Fitting a nanobody to a carrier domain-containing protein

How can a binder cover exposed hydrophobic side chains without stranding the polar groups beside them? That is the problem at this site on a carrier domain-containing protein, where helices and loops present leucine, phenylalanine and tryptophan among backbone amides and acidic side chains.

The target sequence: MHAGPGTPPDRAEVLTMLAAFGQRAAETVPEELGSLELTWLIAEFEQRYGIELDLDDERFGAVRTVDDATALLRAAVLADRAGARP

The starting nanobody (VHH): EVQLVESGGGLVQAGGSLRLFCAASGFTLSDYLVAWLRQAPGKRREWVAMINPNGSTKYADSVKDRFTISRDNAKNTVSLQMNSLKPEDTAIYFCAAQNIFLPPGSPDSEHWGQGTQVTVSS

Predicted complex (target, then binder):
């Protein structure tokens, strides 16, 4: 199944993108995220979805877990579909 | 005591080349994923290149085929060879290292350098 540009990623898809960081097995991806790891995830998301995220430092620092990241990326896709700034 | 330090930045003409170095002291890079990031004025910090502990690499599309990241565990360094430089490559370049075998947020899980300026004139 493809996560196309208009379909928000679910948690499993986010874990798959995170597993590519360090070429980890998906079951070893921890719930808490490092800042470099988050930077990687955002770049991978932007490339895959064609959406540019405009995160300031405060919003970036608020993303601490896989659940936080999933919510952020889902919101970005939904905002893009509505023509809002993600 | 524990540091990542970038070097090799400078001013270069468009089409030219630079090599950046990232040197670790106080810890051993061999177990760390090492990445180069950059931040241009008025833009967010963006990912540029990454090298895993096993040596595999990945690049942002904007630098693919122009930049090469390499690891030298004997010298405890990572380098970024930047060829065919463009004015849009102008940025502060940061080296960062993450040990994926440690919990995120622990003091030794992640290290960042202070950055080195690269300026590409047209």
């Amino acid at each position: 199944m493809h996560a196309g540009p208009g379909t928000p990623p679910d948690r499993a898809e986010v874990l798959t993108m995170l597993a590519a960081f360090g070429q980890r097995a998906a079951e070893t991806v921890p719930e808490e995220l490092g800042s470099l790891e988050l930077t990687w995830l955002i770049a991978e998301f932007e490339q895959r979805y064609g959406i540019e995220l405009d995160l300031d430092d405060e919003r970036f620092g608020a993303v601490r877990t896989v659940d936080d990241a999933t919510a952020l990326l889902r919101a970005a896709v939904l905002a893009d579909r509505a023509g809002a700034r993600p | 005591e524990v540091q990542l330090v970038e070097s090799g930045g400078g001013l270069v003409q468009a089409g030219g080349s630079l090599r950046l170095f990232c040197a670790a002291s106080g810890f051993t890079l061999s177990d760390y994923l090492v990445a180069w990031l950059r931040q241009a004025p008025g833009k967010r910090r963006e990912w540029v290149a990454m090298i895993n502990p096993n040596g595999s690499t990945k690049y942002a599309d904007s630098v693919k085929d122009r930049f090469t990241i390499s690891r030298d565990n004997a010298k405890n360094t990572v380098s970024l060879q930047m060829n065919s430089l463009k004015p849009e490559d102008t940025a502060i370049y940061f080296c960062a290292a993450q040990n994926i075998f440690l919990p995120p947020g622990s003091p030794d899980s992640e290290h960042w350098g202070q950055g080195t300026q690269v300026t590409v004139s047209s």

All structures here are computed, and the effect of each substitution is inferred from the modelled interface, with nothing measured. Residues are numbered sequentially along each chain, without an antibody numbering scheme. Each mutant is made from, and compared with, the best design so far, called the incumbent.

How do S56Y and A97Q together change binding to the target? Prediction: They erode it. In CDR2, binder Ser56 hydrogen-bonds to target Gln23, whereas tyrosine only rests against it. In CDR3, Ala97 grazes target Leu36, and glutamine finds no steady partner. Either substitution could be responsible, and the starting design remains the incumbent.

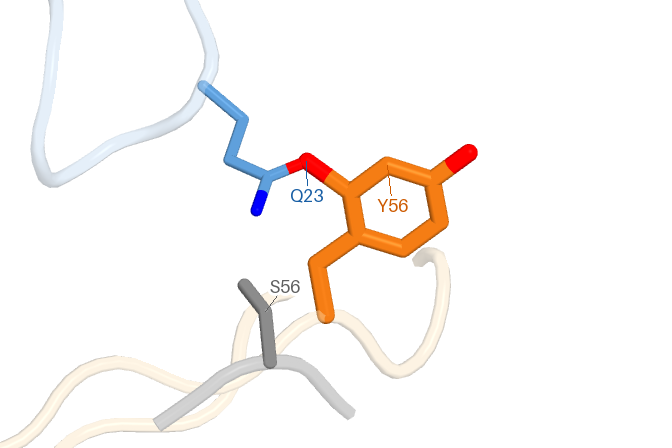
S56Y beside target Gln23, with the old side chain in gray, the new one in orange and the target in blue. These views use one predicted model apiece and draw its polar contacts as dashes; the text goes by what most predictions agree on, which may be fewer bonds.

Where does the I100V mutant land relative to the incumbent? Prediction: Above it. Binder Ile100 in CDR3 lies against target Phe21, Gly22 and Arg24; valine, one carbon smaller, gives up Arg24. Meanwhile binder Leu33 gains contact with target Leu36 and Trp40, so the benefit may come from neighbors settling differently. I100V is carried forward.

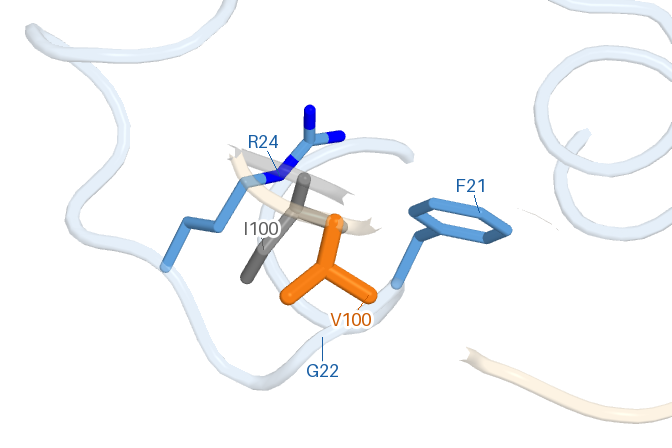
I100V with target Phe21, Gly22 and Arg24.

Does L33W cost us anything in binding? Prediction: Yes, a great deal. Binder Leu33 in CDR1 touches the hydrophobic cluster of target Phe21, Leu36 and Trp40. Tryptophan keeps Phe21 but exchanges the others for target Gly22 and Arg24, and binder Gln98 loses its contact with Phe21. The indole ring is probably too bulky for this space.

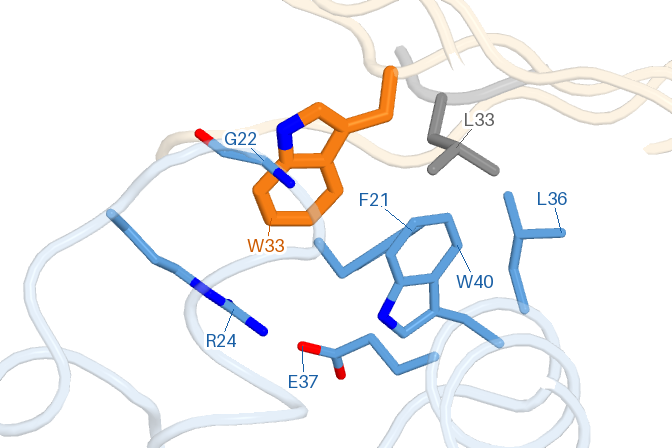
L33W with target Phe21, Gly22, Arg24, Leu36 and Trp40.

Does N52D tend to improve or spoil binding? Prediction: It tends to spoil it badly. Binder Asn52 in CDR2 hydrogen-bonds to the backbone of target Ala20 and Gly22, while aspartate merely brushes target Gln23. The two side chains have nearly the same shape, but a carboxylate cannot donate hydrogen bonds to backbone carbonyls, which likely explains the loss.

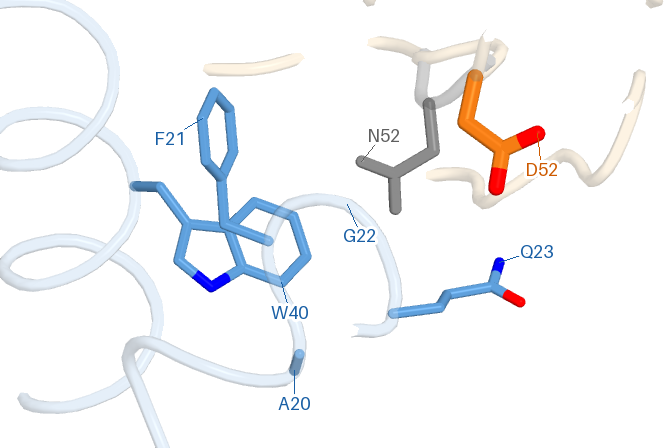
N52D with target Ala20, Phe21, Gly22 and Gln23.

After N52L and V100A, does the binder attach better than before? Prediction: No, it attaches less well. Leucine at binder position 52 trades the backbone hydrogen bonds for nonpolar contact with target Phe21 and Trp40. Alanine at 100 hardly reaches target Phe21 and Gly22, which valine covers. Binder Ser56 also loses its bond to target Gln23. The effects of the two substitutions cannot be separated.

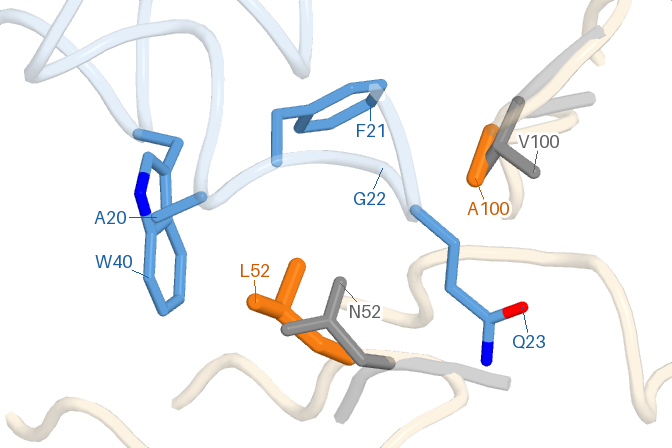
N52L and V100A with target Ala20, Phe21, Gly22, Gln23 and Trp40.

How do M50L and Q98I change binding? Prediction: They erode it severely. In the incumbent, binder Met50 in CDR2 meets target Thr39 and Trp40. Binder Gln98 in CDR3 lies against target Phe21, Gly34 and Leu36, and hydrogen-bonds to the backbone of Leu36 and Glu37 and to the Glu37 side chain. Isoleucine's side chain cannot make such bonds, but the mutant cannot be placed reliably on the target, so its contacts are unknown.

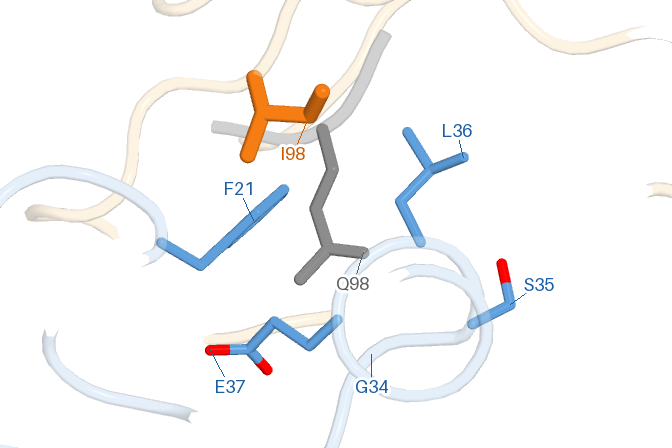
Q98I with target Phe21, Gly34, Ser35, Leu36 and Glu37.

Where does P104A land relative to the incumbent? Prediction: On par. Binder Pro104 in CDR3 sits along target Glu32, Leu33 and Gly34, and alanine retains all but Gly34. The rigid proline ring therefore seems dispensable here. With nothing gained, the incumbent keeps Pro104.

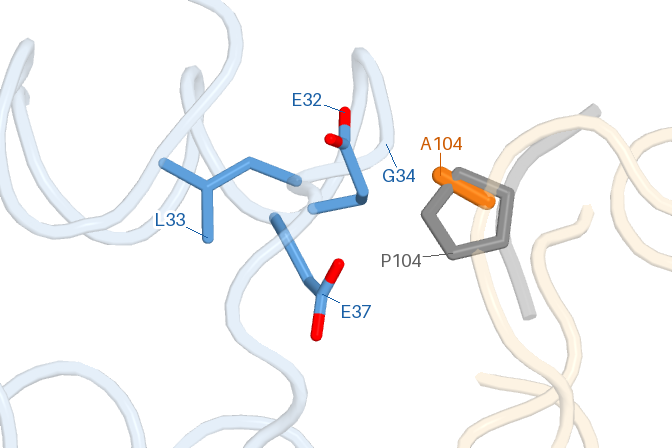
P104A with target Glu32, Leu33, Gly34 and Glu37.

Does A35S cost us anything in binding? Prediction: Yes, much is lost. The methyl group of binder Ala35 in CDR1 presses against target Leu36, whereas serine only skims Leu36 and Phe21. Binder Leu33 also parts from target Leu36 and Trp40. A plausible cause is the cost of stripping water from a hydroxyl and leaving it among hydrocarbon groups.

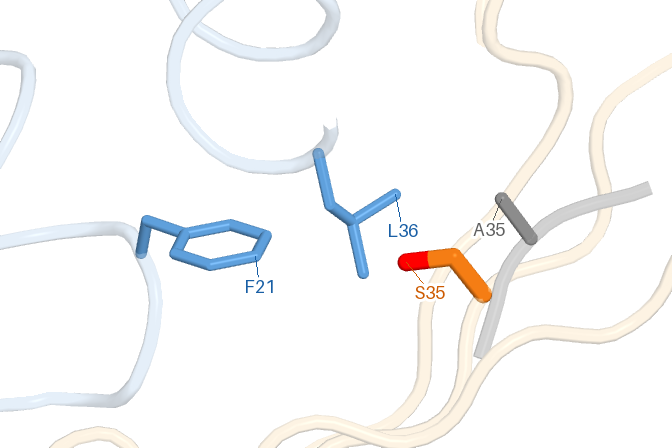
A35S with target Phe21 and Leu36.

Would L33V tend to improve or spoil binding? Prediction: It tends to improve it. Valine at binder position 33 keeps target Phe21 and gives up Leu36 and Trp40. In return, binder Trp47 meets target Trp40, and binder Met50 meets target Phe21. The shorter side chain may let these larger neighbors close in. Binder Arg44 also switches its salt bridge from target Asp54 to Glu46. The incumbent now carries L33V and I100V.

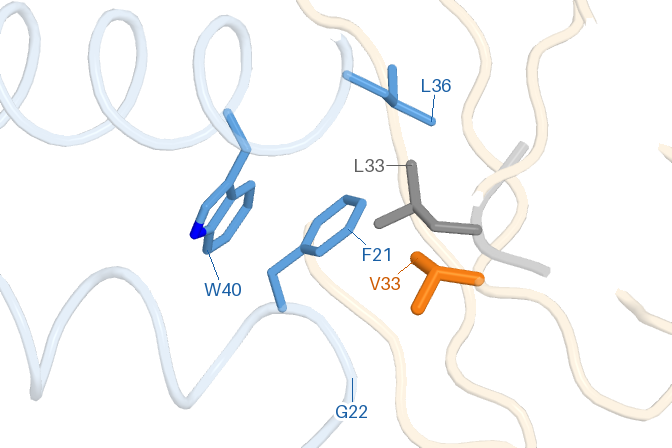
L33V with target Phe21, Gly22, Leu36 and Trp40.

After S56E, does the binder attach better? Prediction: No, less well. Glutamate preserves serine's hydrogen bond to target Gln23 and also leans on that residue, so the contacts do not explain the decline. Its charge or its longer, more flexible chain may carry a cost.

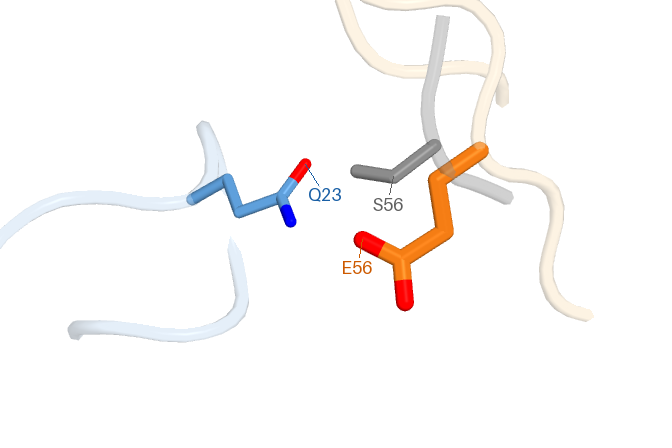
S56E with target Gln23.

How does S56T change binding? Prediction: It leaves binding about as it is. Threonine, like serine, offers a hydroxyl on a short side chain and hydrogen-bonds to target Gln23. The extra methyl appears to be tolerated without adding anything, and Ser56 stays.

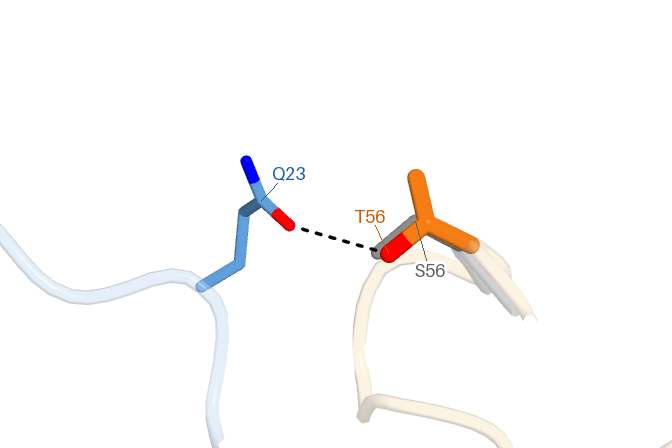
S56T with target Gln23.

Where does the mutant with M50F and Q98F land relative to the incumbent? Prediction: Far below it. Binder Phe50 keeps methionine's contacts with target Phe21 and Trp40 and adds Ala20. Binder Phe98 still touches target Phe21 and Glu37, but loses Leu36 and glutamine's hydrogen bonds to the Glu37 backbone and side chain. Those missing bonds are a reasonable suspect, though neither substitution is tested alone.

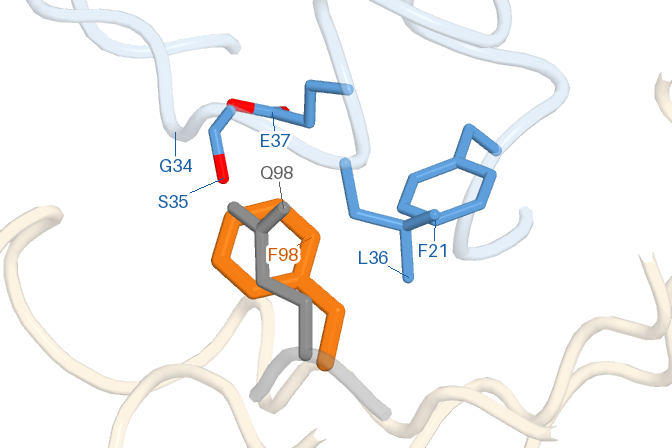
Q98F with target Phe21, Gly34, Ser35, Leu36 and Glu37.

Does N54T cost us any binding? Prediction: Yes, the loss is large. Binder Asn54 in CDR2 rests against target Gln23, and so does threonine, so the local contact offers no explanation. Farther away, some contacts form, but binder Arg44, Trp47 and Met50 lose target Glu46, Trp40 and Phe21, respectively. These are the pairings that arrive with L33V.

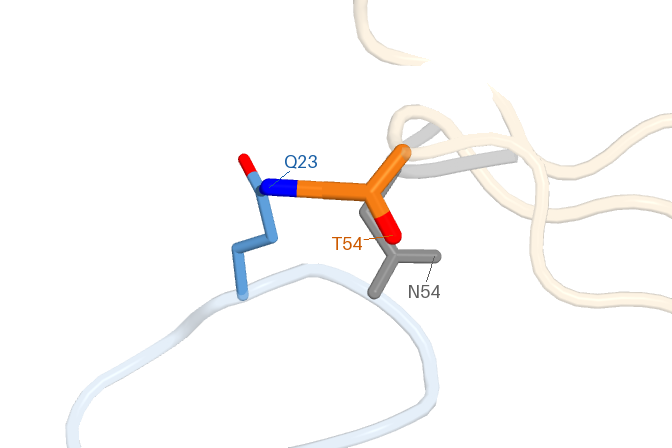
N54T with target Gln23, the old binder laid onto the new pose.

Does N54K tend to improve or spoil binding? Prediction: It tends to spoil it greatly. Lysine stays against target Gln23 and adds a hydrogen bond to it through the binder's backbone. However, the nanobody shifts on the target, and the same pairings of binder Arg44, Trp47 and Met50 disappear. A new local bond apparently does not repay that wider disturbance.

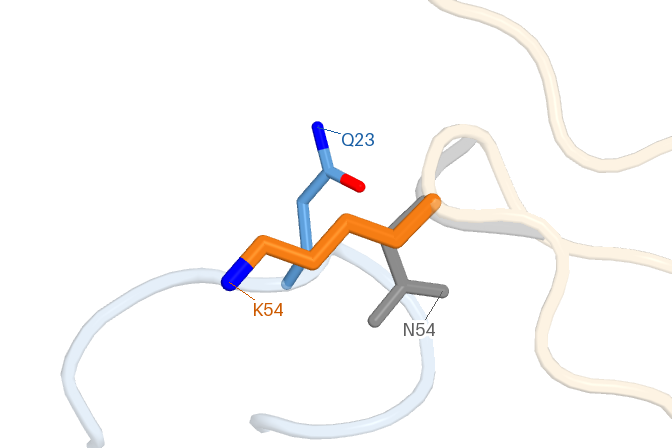
N54K with target Gln23, the old binder superimposed on the new pose.

After N54Y, does the binder attach better than before? Prediction: No, far less well. Tyrosine covers target Gly22 as well as Gln23, yet those same pairings are lost again. When branched, charged and aromatic replacements all fare alike, the original residue may have a structural role. Asparagine often suits tight turns and could be holding CDR2 in shape.

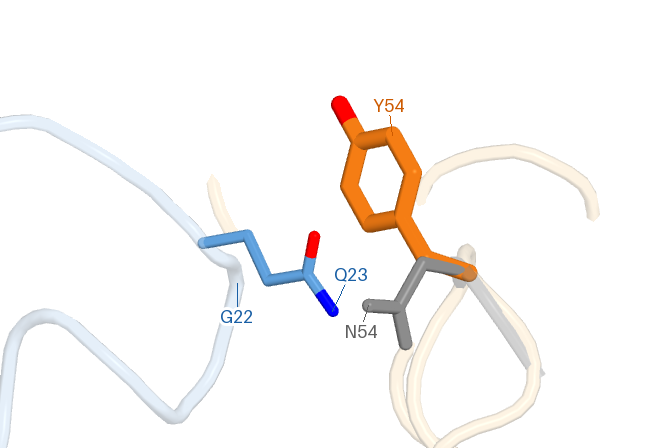
N54Y with target Gly22 and Gln23, the old binder laid onto the new pose.

How does V33I change binding? Prediction: It erodes it sharply. Isoleucine keeps valine's contact with target Phe21 and extends to Gly22, but binder Val100 loses target Phe21 and Arg24. One extra carbon may be enough to crowd a neighbor off this loop, which fits valine also outranking leucine, and leucine outranking tryptophan.

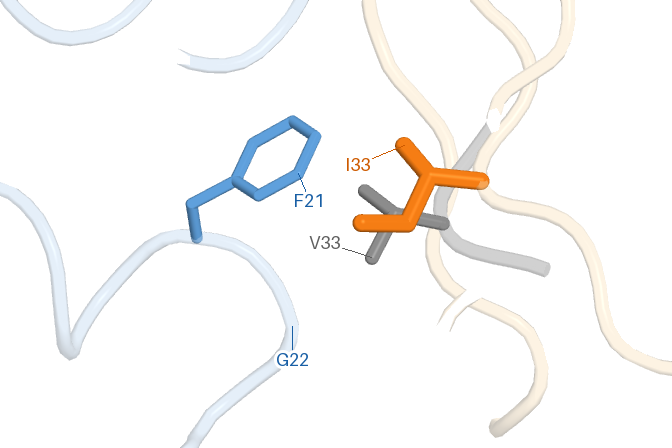
V33I with target Phe21 and Gly22.

Where does S56Y on its own land relative to the incumbent? Prediction: Far below it. Tyrosine again replaces the hydrogen bond to target Gln23 with simple contact, and the backbone of binder Asp61 loses its bond to target Gln47. Here the loss belongs to S56Y alone. Taken with glutamate and threonine, it suggests that this position prefers a small hydrogen-bonding side chain.

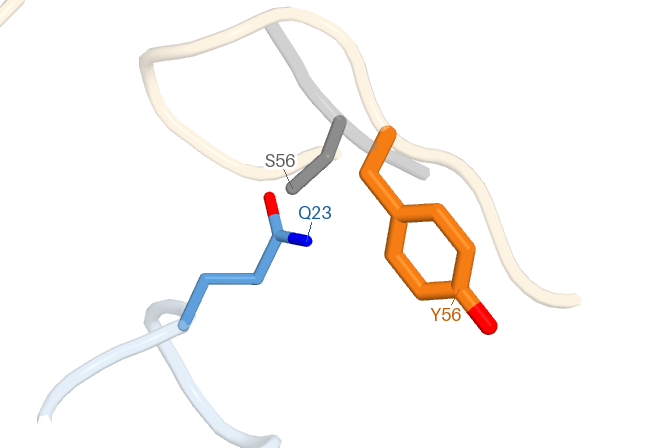
S56Y with target Gln23.

Do K58T and V100I cost us anything in binding? Prediction: No, they gain binding. Threonine at binder position 58 in CDR2 touches target Trp40 as lysine does, with a shorter, uncharged side chain. Isoleucine returns to position 100, keeping target Phe21 and Arg24 and adding Gly22. Neither can be credited alone. Valine is the favored residue at 100 when the binder has Leu33, so Val33 may make room for isoleucine, or Thr58 may outweigh its cost. Both substitutions are kept.

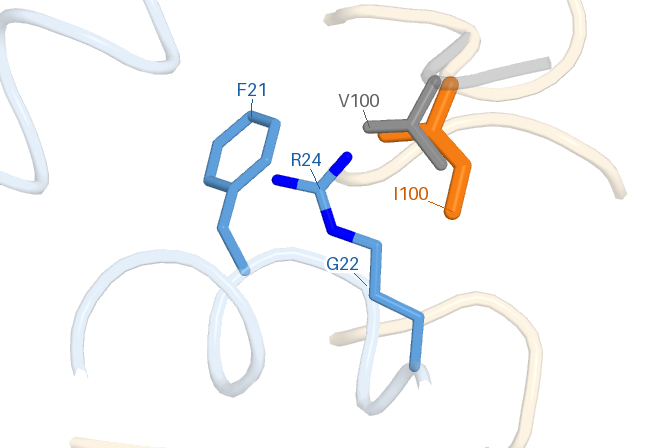
V100I with target Phe21, Gly22 and Arg24.

This mutant is the best design overall. With position 100 back to isoleucine, it differs from the start only by L33V and K58T, yet it ranks far higher in predicted binding, and its interface is modelled with confidence.

The final sequence: EVQLVESGGGLVQAGGSLRLFCAASGFTLSDYVVAWLRQAPGKRREWVAMINPNGSTTYADSVKDRFTISRDNAKNTVSLQMNSLKPEDTAIYFCAAQNIFLPPGSPDSEHWGQGTQVTVSS

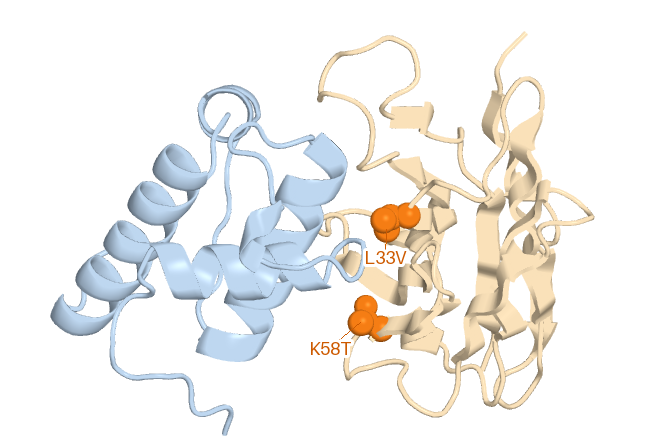
The whole final complex, with the target in pale blue, the binder in pale orange and the side chains from L33V and K58T as orange spheres.

What does this target want from a binder? The predictions favor a close, uncrowded nonpolar cover over target Phe21, Leu36 and Trp40. Binder Val33, Met50 and Ile100 gather around Phe21; binder Ala35, Ala96 and Trp112 meet Leu36; binder Met50 and Thr58 touch Trp40; and framework Trp47 spans the cluster. They favor valine at 33, alanine at 35, and valine or isoleucine at 100, judged together with the rest of the sequence.

Around that core, the predictions favor keeping the binder's neutral amides: Asn52 for the backbone of target Ala20 and Gly22, Gln98 for target Glu37, and Asn54 beside target Gln23. The case for Gln98 and Met50 rests on mutants that change both. Serine or threonine suits binder position 56, and proline or alanine suits 104. In the final model, binder Arg44 forms salt bridges with target Glu46, Glu52 and Asp54, and binder Glu110 bonds to the backbone of target Ser35 and Leu36, though no mutant tests either. The predictions disfavor side chains larger than valine at binder position 33, a hydroxyl at 35, a carboxylate at 52, long or bulky residues at 56, and every replacement tried for Asn54.